# Changing an antibody Fv against a DUF4143 domain-containing protein

Target, a DUF4143 domain-containing protein from Gammaproteobacteria: MSISRQTVDQYLYEFDQSYQVTYVNYSRANELTDAQLLLTLERGCERKTFAFSQPHFSDVDKNLIASHGLYIAAIKSSPLAPNRVEVGDIEGGFSYFSAKNVKNITPTA

Starting Fv, numbered sequentially along each chain: VH: EVQLVQSGAEVKKPGSSVKVSCKASGYTVTKYHIHWVRQAPGQGLEWIGYIYMGNGKTKYAQKFQGRVTLTSDKSTSTAYMELSSLRSEDTAVYYCARLNVHYPKKNVWGQGTTVTVSS VL: DIQMTQSPSSLSASVGDRVTITCRASEHIDDQLSWYQQKPGKVPKLLIYNADKLQEGVPSRFSGSGSGTDFTLTISSLQPEDVATYYCQHIDENGSTFGQGTRLEIK

A model of the two together, with the target as the first chain:
């Protein structure tokens, strides 16, 4: 039996196809920090960067870099568990990865 | 604009086959499944199967196993449904649709293709 | 294949009534259930996704609830334009199943 997710709590961010993923960086865990994925989306002059802790990639042959449009959702595996996050294609075809949490780290001007 | 445009109405005799096309545009077609759903006059929606446009993998509802074949042509972004050994009870409107598991609010339906099976 | 059973098959109600339609899945399907409205000659229209999330542009009198195997669509105050057939749908990576539909009419 395969369970991909339990319940969507909330769609935290919804970036339509006008946004493109321009940067993806994966850092392995070390003594001081968890594994981390950095992800940047751009639309014209707009740039948004997110940090995801403990990312787990879906078993799909999909290229996240240069993809267009993403959702970021809070999901629960059970009623008592802390929410995790899921990042997927905004047009709804597939999930790219899940993570323990997300932080918006977009630099302020 | 995301669109699914289907081929025109068909009139067929029992025992023959029909092949309906569904041309997709406005998105990266190879990332998504195309589903086929039919509806006989006065009846409910009935799922037929899907094809993943990226690699051509298919799944069929048990009722249609052995009679339906779903295919695709990546170069034209077109999905096809072929139904063989037609009977009068196959008279229906046949829809293609992009139906998503993880983000269903972006689902898209084709306009439907009427297939009439009569002698 | 997962089976989706709707109840009732048809329903007649007055304008302003609260209408409840149920759907039961043959297996646990988490929140992977949608509700559709279909009027004659039209393609199905998505009302509710992920069991309880309202689609953009759908009137707030529509709501969904449930998870697991038992799901409910509610219309809080029936309007004349709500005359239609309603379907629940399950979808996952293995395919999809529709309920048999519920025809809703005004008395």
């Amino acid at each position: 039996m395969s369970i991909s997710r339990q319940t969507v709590d909330q769609y935290l961010y919804e970036f339509d196809q006008s946004y493109q993923v321009t940067y993806v960086n994966y850092s392995r865990a070390n003594e001081l920090t968890d594994a981390q994925l950095l992800l940047t989306l751009e639309r014209g002059c707009e740039r948004k960067t997110f940090a995801f802790s403990q990312p787990h990639f879906s078993d799909v042959d999909k290229n996240l870099i240069a993809s267009h449009g993403l959702y970021i959702a809070a999901i629960k595996s059970s009623p008592l568990a802390p929410n995790r996050v899921e990042v997927g294609d905004i047009e709804g075809g597939f999930s790219y990865f899940s993570a323990k949490n997300v932080k918006n780290i977009t630099p302020t001007a | 604009e995301v669109q699914l445009v289907q081929s025109g109405a068909e009139v067929k005799k029992p025992g023959s086959s029909v092949k309906v096309s569904c041309k997709a545009s406005g998105y990266t077609v190879t990332k998504y499944h195309i589903h086929w759903v039919r509806q006989a006059p006065g009846q409910g929606l009935e799922w037929i199967g899907y094809i993943y446009m990226g690699n051509g993998k298919t799944k069929y509802a048990q009722k249609f196993q052995g009679r339906v074949t779903l295919t695709s042509d990546k170069s034209t972004s077109t999905a096809y449904m072929e139904l063989s050994s037609l009977r009068s009870e196959d008279t229906a409107v046949y829809y293609c649709a992009r139906l998503n598991v993880h983000y269903p609010k972006k689902n898209v339906w084709g306009q439907g293709t009427t297939v009439t099976v009569s002698s | 294949d997962i089976q989706m059973t709707q109840s009732p098959s048809s329903l007649s109600a007055s304008v302003g009534d609260r209408v409840t339609i149920t759907c039961r899945a043959s297996e646990h399907i988490d929140d992977q259930l949608s509700w559709y409205q279909q009027k004659p000659g039209k393609v199905p229209k998505l009302l509710i996704y992920n069991a309880d999330k309202l689609q953009e542009g759908v009137p707030s009198r529509f709501s969904g609830s449930g998870s697991g195997t038992d799901f409910t669509l509610t219309i809080s105050s029936l309007q004349p334009e709500d005359v239609a057939t309603y379907y629940c749908q399950h979808i996952d990576e293995n395919g999809s199943t529709f309920g048999q539909g519920t025809r809703l009419e005004i008395k």

All structures here are computed, so every effect on binding is a prediction rather than a measurement.

## Light N50P

The first mutant puts proline at light N50, a CDR-L2 residue that hydrogen bonds to target Y11. The result is a predicted loss against the starting design, which remains the running best. No reliable binding pose emerges. Proline lacks asparagine's polar side chain and restricts the backbone, and either difference could be responsible.

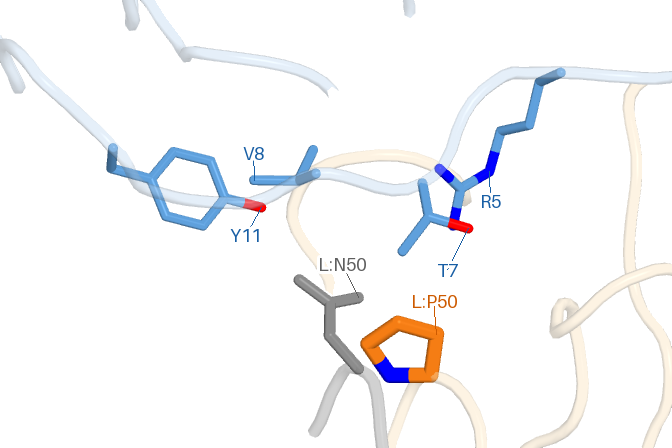
Light N50P near target R5, T7, V8 and Y11, with the old side chain in gray, the new one in orange and target residues in blue. Throughout, dashed lines are the polar contacts of just the one model drawn; the text follows the consensus of the predictions, so the two can differ.

## Light K53S

Light K53, also in CDR-L2, hydrogen bonds to the backbone of target V8 and here becomes serine. A large predicted loss follows, and the mutant cannot be placed on the target with confidence. Serine can form hydrogen bonds but is probably too short for this one. It also removes a positive charge near the acidic target D9.

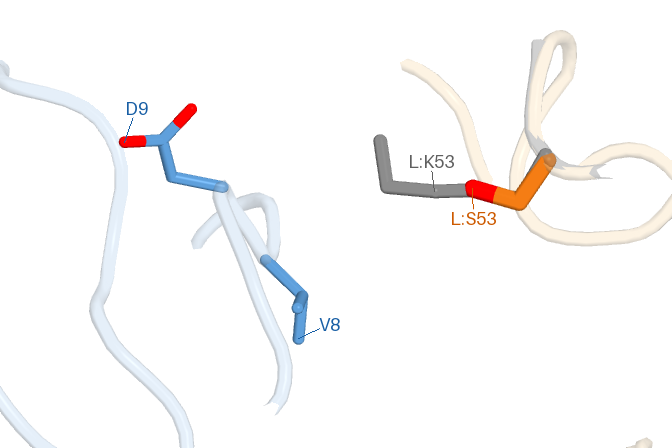
Light K53S beside target V8 and D9.

## Heavy K105Y

In CDR-H3, heavy K105 forms a salt bridge with target E14. Replacing it with tyrosine brings a large predicted loss and leaves the binding pose uncertain. A neutral, rigid ring is likely a poor substitute for a flexible, positive side chain facing a carboxylate.

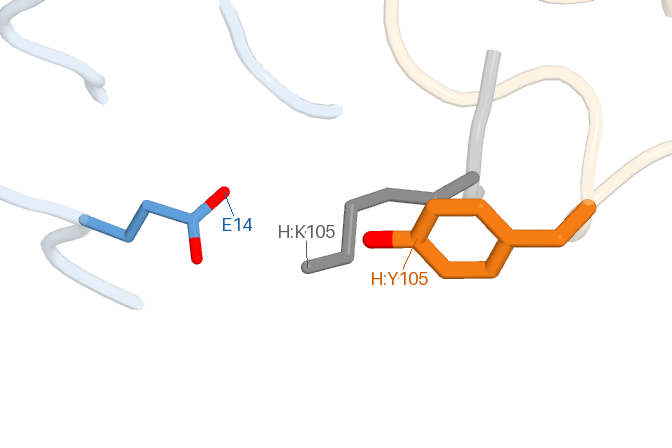
Heavy K105Y beside target E14.

## Heavy K31L

Heavy K31 in CDR-H1 makes a salt bridge with target D89 and a hydrogen bond to target Y96. With leucine in its place, the predicted loss is large, and no dependable pose is found. Leucine keeps some hydrocarbon bulk but can make neither interaction, which suggests that the lysine's charged tip is what matters.

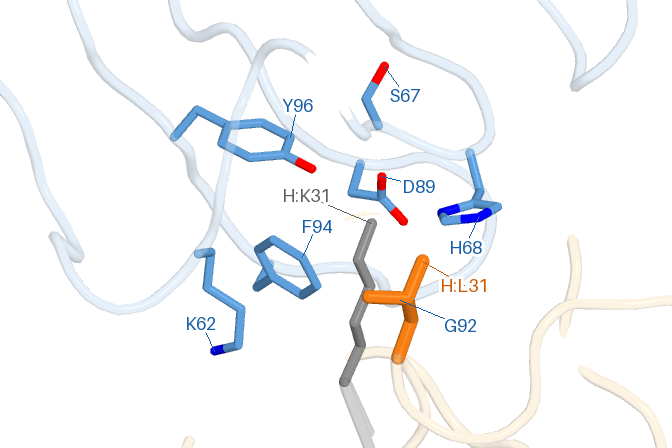
Heavy K31L among target K62, S67, H68, D89, G92, F94 and Y96.

## Heavy P104Q

This mutant places glutamine at heavy P104, a CDR-H3 residue that only grazes target Y11. It shows a large predicted loss, with no well-defined complex. So faint a contact does not explain the result. Proline limits backbone motion, so it may hold the loop in a shape that presents its neighbors, heavy Y103 and K105, to the target.

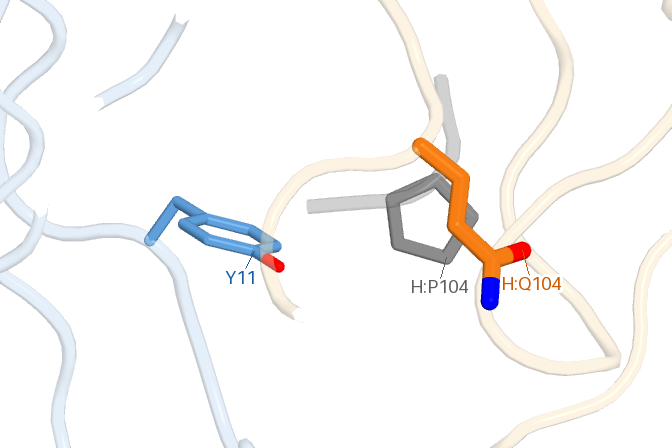
Heavy P104Q beside target Y11.

## Heavy K106E

Heavy K106 in CDR-H3 lies against target E91 and forms a salt bridge with it. Changing it to glutamate reverses the charge and gives a large predicted loss. The mutant has no trustworthy pose of its own. Repulsion is the likely cause, since the new carboxylate would face target E91, with target D89 nearby.

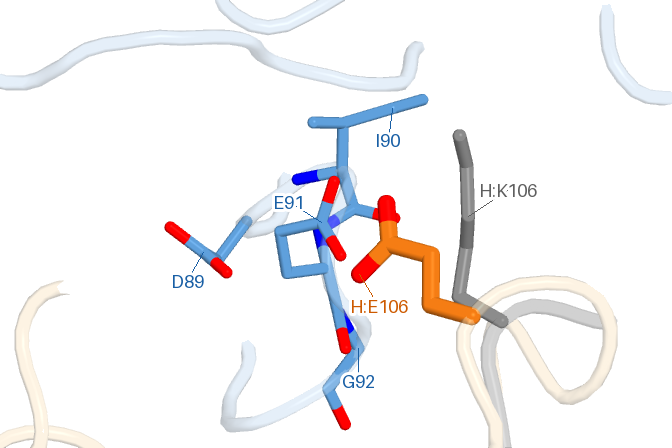
Heavy K106E, overlaid on the running best's pose, near target D89, I90, E91 and G92.

## Heavy H102V

Valine replaces heavy H102, a CDR-H3 residue that rests against target F94 and hydrogen bonds through its backbone to target R5 and Y11. The outcome is a large predicted loss, and the model settles on no convincing pose. Backbone bonds could in principle survive the change, but a short, branched, nonpolar side chain may fill this partly polar site poorly.

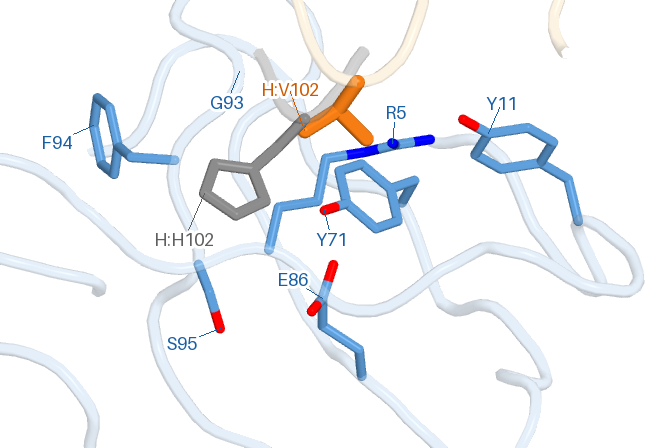
Heavy H102V among target R5, Y11, Y71, E86, G93, F94 and S95.

## Heavy Y103H

Heavy Y103 in CDR-H3 nestles among target Y11, E14, Y71 and I90 and hydrogen bonds to that same E14. Histidine here produces a large predicted loss, without a reliable pose. Although it is also aromatic and polar, its smaller ring probably cannot both fill the space and reach the glutamate.

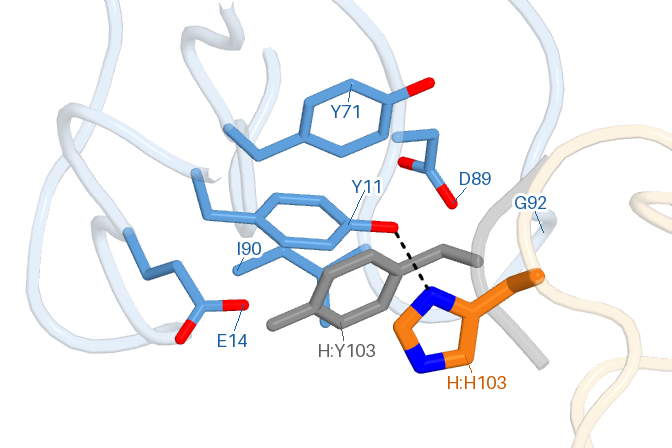
Heavy Y103H among target Y11, E14, Y71, D89, I90 and G92.

## Light D31E

Light D31 in CDR-L1 touches target T7 and hydrogen bonds to the backbone of target V8. Glutamate keeps its charge and lengthens it by one carbon. This is a predicted gain, and the mutant becomes the running best.

Light E31 hydrogen bonds to target T7, lies against target T7 and K76, and forms a salt bridge with the latter. The added reach probably brings the lysine within range. Neighboring contacts shift too: light N50 and K53 give up their hydrogen bonds to target Y11 and V8, while light K53 now touches target D9 and heavy K105 touches target Y11.

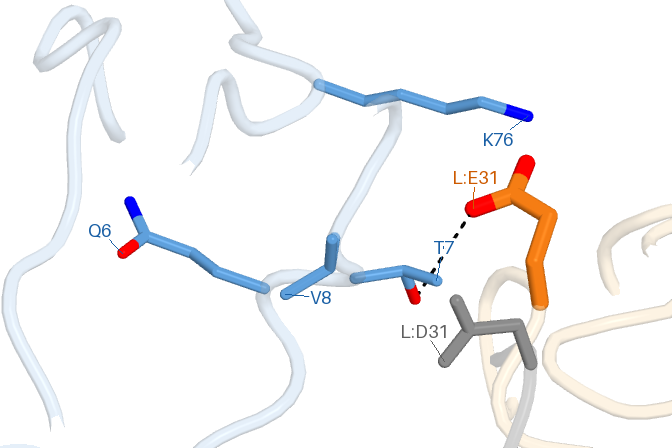
Light D31E near target Q6, T7, V8 and K76.

## Light N94D

On the running best, which now carries light E31, aspartate replaces light N94, a CDR-L3 residue with no consistent target contact. A predicted loss results. The aspartate finds no steady partner either, although heavy K106 picks up a salt bridge with target E91. These contacts do not account for the loss. Adding a charge next to the acidic light D92 and E93 may be unfavorable.

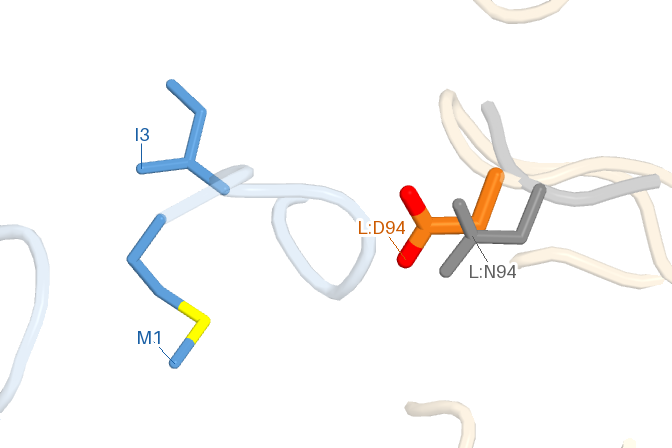
Light N94D near target M1 and I3.

## Heavy K105G

Heavy K105 now leans on target Y11 as well as pairing with target E14. Glycine removes its side chain altogether. The predicted loss is large, and the pose becomes uncertain. Both interactions need that side chain, and glycine may also loosen CDR-H3.

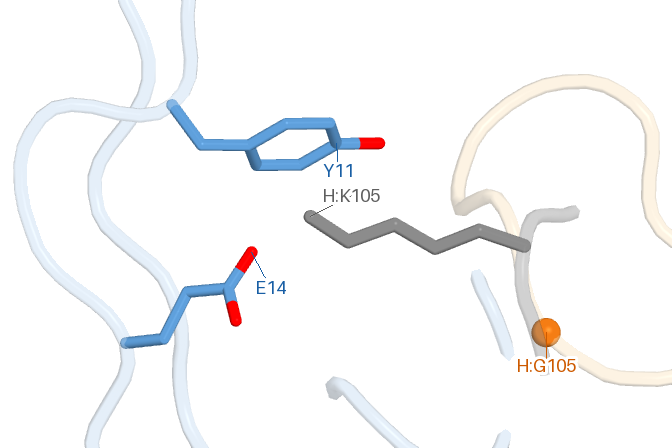
Heavy K105G beside target Y11 and E14.

## Heavy K105D

This mutant puts aspartate in place of the same lysine, with its contact to target Y11 and salt bridge to target E14. It too gives a large predicted loss and no credible pose. Aspartate would likely repel the glutamate. Since tyrosine, glycine and aspartate differ so much in size, the missing positive charge is the simplest shared explanation.

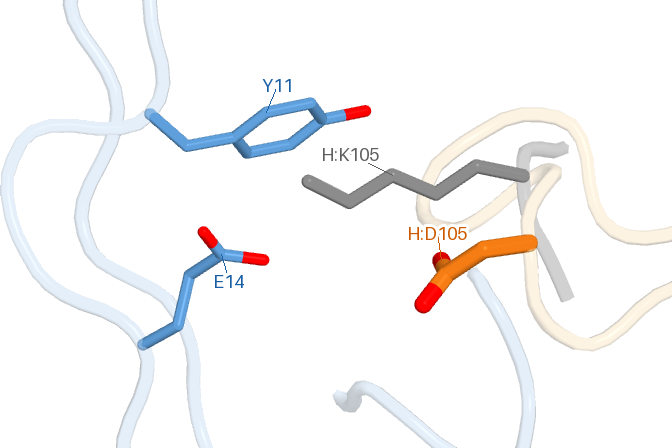
Heavy K105D, overlaid on the running best's pose, beside target Y11 and E14.

## Heavy Y103L

Leucine replaces heavy Y103, which still sits among target Y11, E14, Y71 and I90 and hydrogen bonds to the glutamate. Here the model returns a large predicted loss and cannot position the Fv reliably. Leucine is hydrophobic but has neither a flat ring nor a hydroxyl. Taken with the histidine mutant, this suggests that the site needs tyrosine's combination of size and polar reach.

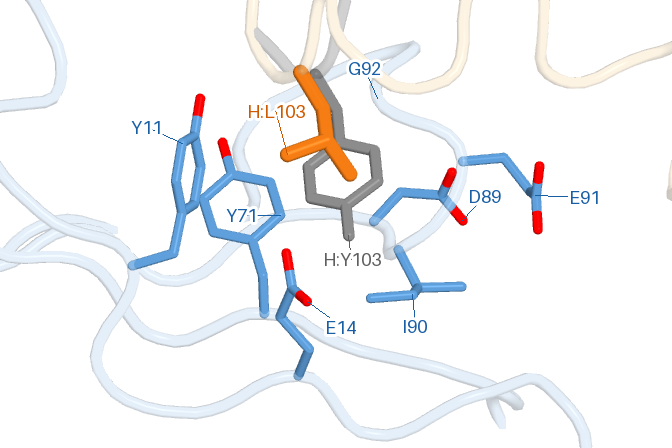
Heavy Y103L among target Y11, E14, Y71, D89, I90, E91 and G92.

## Light I29W

Light I29 in CDR-L1 makes only glancing contact with target R5. Enlarging it to tryptophan leads to a predicted loss, so the running best stays as it is.

The new ring merely brushes target S2 and R5, while contacts shift elsewhere. Heavy N100 and H102 lose interactions with target G93, and heavy K105 leaves target Y11. In exchange, heavy H102 touches target Y71, heavy K106 touches target E91, and light N50 regains its hydrogen bond to target Y11. The bulk may disturb how the Fv sits while adding little contact of its own.

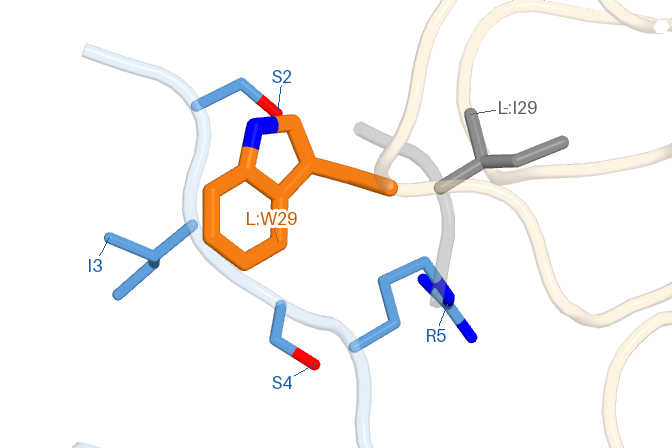
Light I29W near target S2, I3, S4 and R5.

## Heavy H33Y

Heavy H33 in CDR-H1 has no steady contact with the target, and this mutant makes it tyrosine. The change yields a large predicted gain and joins light E31 in the running best.

Heavy Y33 lies against target K62 and F94 and hydrogen bonds to the lysine. The longer side chain apparently spans a gap that histidine leaves open, offering a ring to the nonpolar surfaces and a hydroxyl to the charged tip. Heavy N100 also gains a hydrogen bond to the backbone of target I90. The gain comes even though heavy H102 loses contact with target F94 and light E31 loses its salt bridge to target K76.

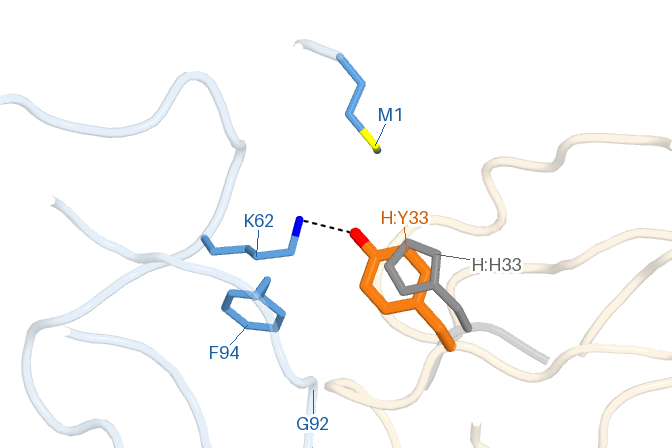
Heavy H33Y near target M1, K62, G92 and F94.

## Heavy H102R

In the running best, heavy H102 touches and hydrogen bonds to target E86, while its backbone bonds to target Y11 and the backbone of target G93. Arginine in its place gives a predicted gain and is carried forward.

Heavy R102 keeps those backbone bonds and forms a salt bridge with target E86. It also hydrogen bonds to target S4 and the backbone of target Q6, and lies along target Y71, G93 and F94. A long side chain with a positive, hydrogen-bonding tip seems to suit this site, which also fits the loss with valine. These additions evidently outweigh what is given up: heavy N100's contact with target G92, and the hydrogen bonds from light H90 to target R5 and from light E93 to the backbone of target S4.

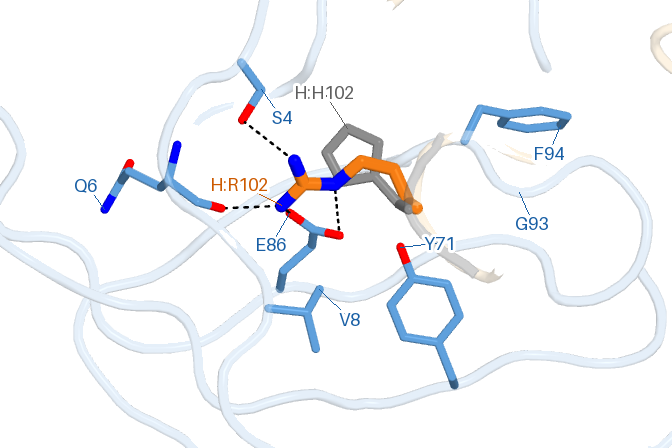
Heavy H102R among target S4, Q6, V8, Y71, E86, G93 and F94.

## Heavy Y103H alongside heavy R102

Histidine again replaces heavy Y103, now in a design with light E31, heavy Y33 and heavy R102. The tyrosine still contacts target Y11, E14, Y71 and I90 and keeps its hydrogen bond to the glutamate. Once more there is a large predicted loss with no dependable pose. The new contacts elsewhere apparently cannot make up for a smaller ring here.

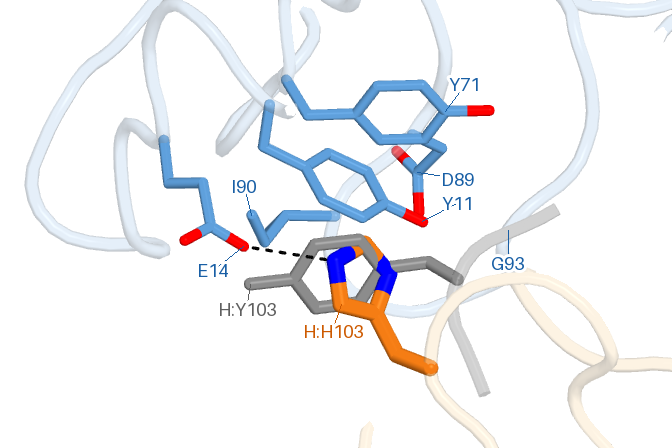
Heavy Y103H among target Y11, E14, Y71, D89, I90 and G93.

## Light N50D

Light N50 now rests against target T7, and aspartate gives it a negative charge with almost the same shape. A large predicted loss follows, leaving the running best unchanged.

Light D50 only skims target V8. Heavy N100 loses its hydrogen bond to the backbone of target I90, heavy R102 leaves target F94, and heavy K105 leaves target Y11. New contacts from heavy K31 to the backbone of target H68 and from heavy R102 to target E86 do not compensate. Both aspartate and proline remove asparagine's neutral amide, which may be what this position needs, and the added charge may be a further penalty.

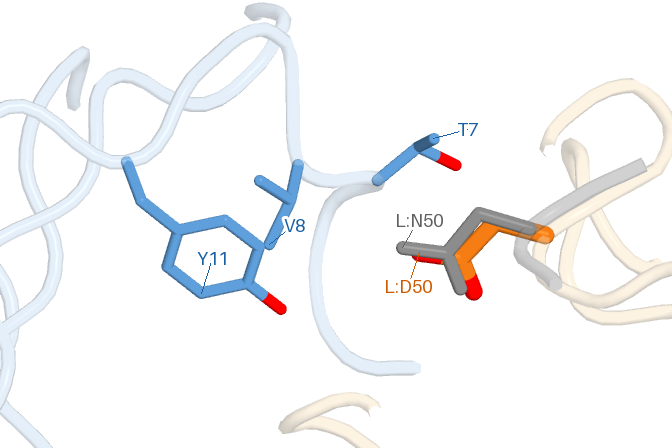
Light N50D near target T7, V8 and Y11.

## What the predictions favor against this target

The best design overall combines light D31E with heavy H33Y/H102R. It shows a large predicted gain over the start, and its modeled interface is confident.

Final sequence: VH: EVQLVQSGAEVKKPGSSVKVSCKASGYTVTKYYIHWVRQAPGQGLEWIGYIYMGNGKTKYAQKFQGRVTLTSDKSTSTAYMELSSLRSEDTAVYYCARLNVRYPKKNVWGQGTTVTVSS VL: DIQMTQSPSSLSASVGDRVTITCRASEHIDEQLSWYQQKPGKVPKLLIYNADKLQEGVPSRFSGSGSGTDFTLTISSLQPEDVATYYCQHIDENGSTFGQGTRLEIK

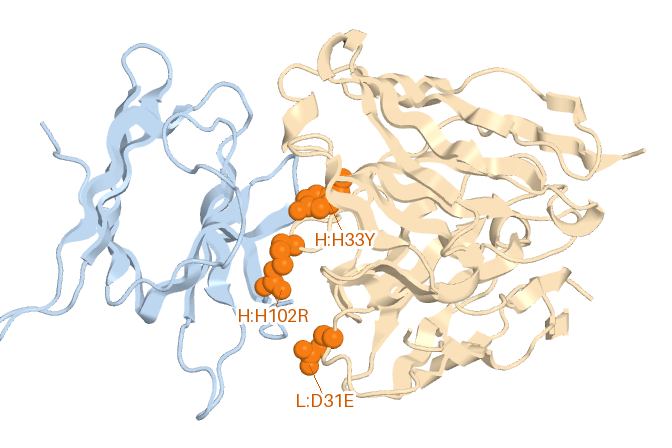
The whole final complex, with the target in pale blue, the binder in pale orange and side chains that differ from the start as orange spheres.

The predictions favor long, positive side chains opposite the target's acids. Heavy K31 pairs with target D89, heavy R102 with target E86, heavy K105 with target E14, and light K53 with target D9. At light 31, they favor glutamate, which reaches target T7 and again forms a salt bridge with target K76 in the final model.

Tyrosine is preferred where a nonpolar surface adjoins a polar partner. Heavy Y103 fits among target Y11, Y71 and I90 while bonding to target E14, and heavy Y33 covers target F94 while bonding to target K62. CDR-H3 also grips the target backbone at I90, E91 and G93 through heavy N100, V101 and R102, and keeping heavy P104 may preserve the shape this requires. The light chain adds contacts along the target's N-terminus, including a salt bridge from light D92 to target R5, though that pairing is not tested by any mutant.

The predictions argue against removing the charges at heavy 31, heavy 105 and light 53, reversing the charge at heavy 106, or shrinking heavy 102 or 103. They also favor keeping asparagine at light 50 and 94 and avoiding tryptophan's bulk at light 29. Each predicted gain comes from a longer side chain that reaches a chemically suitable partner on the target.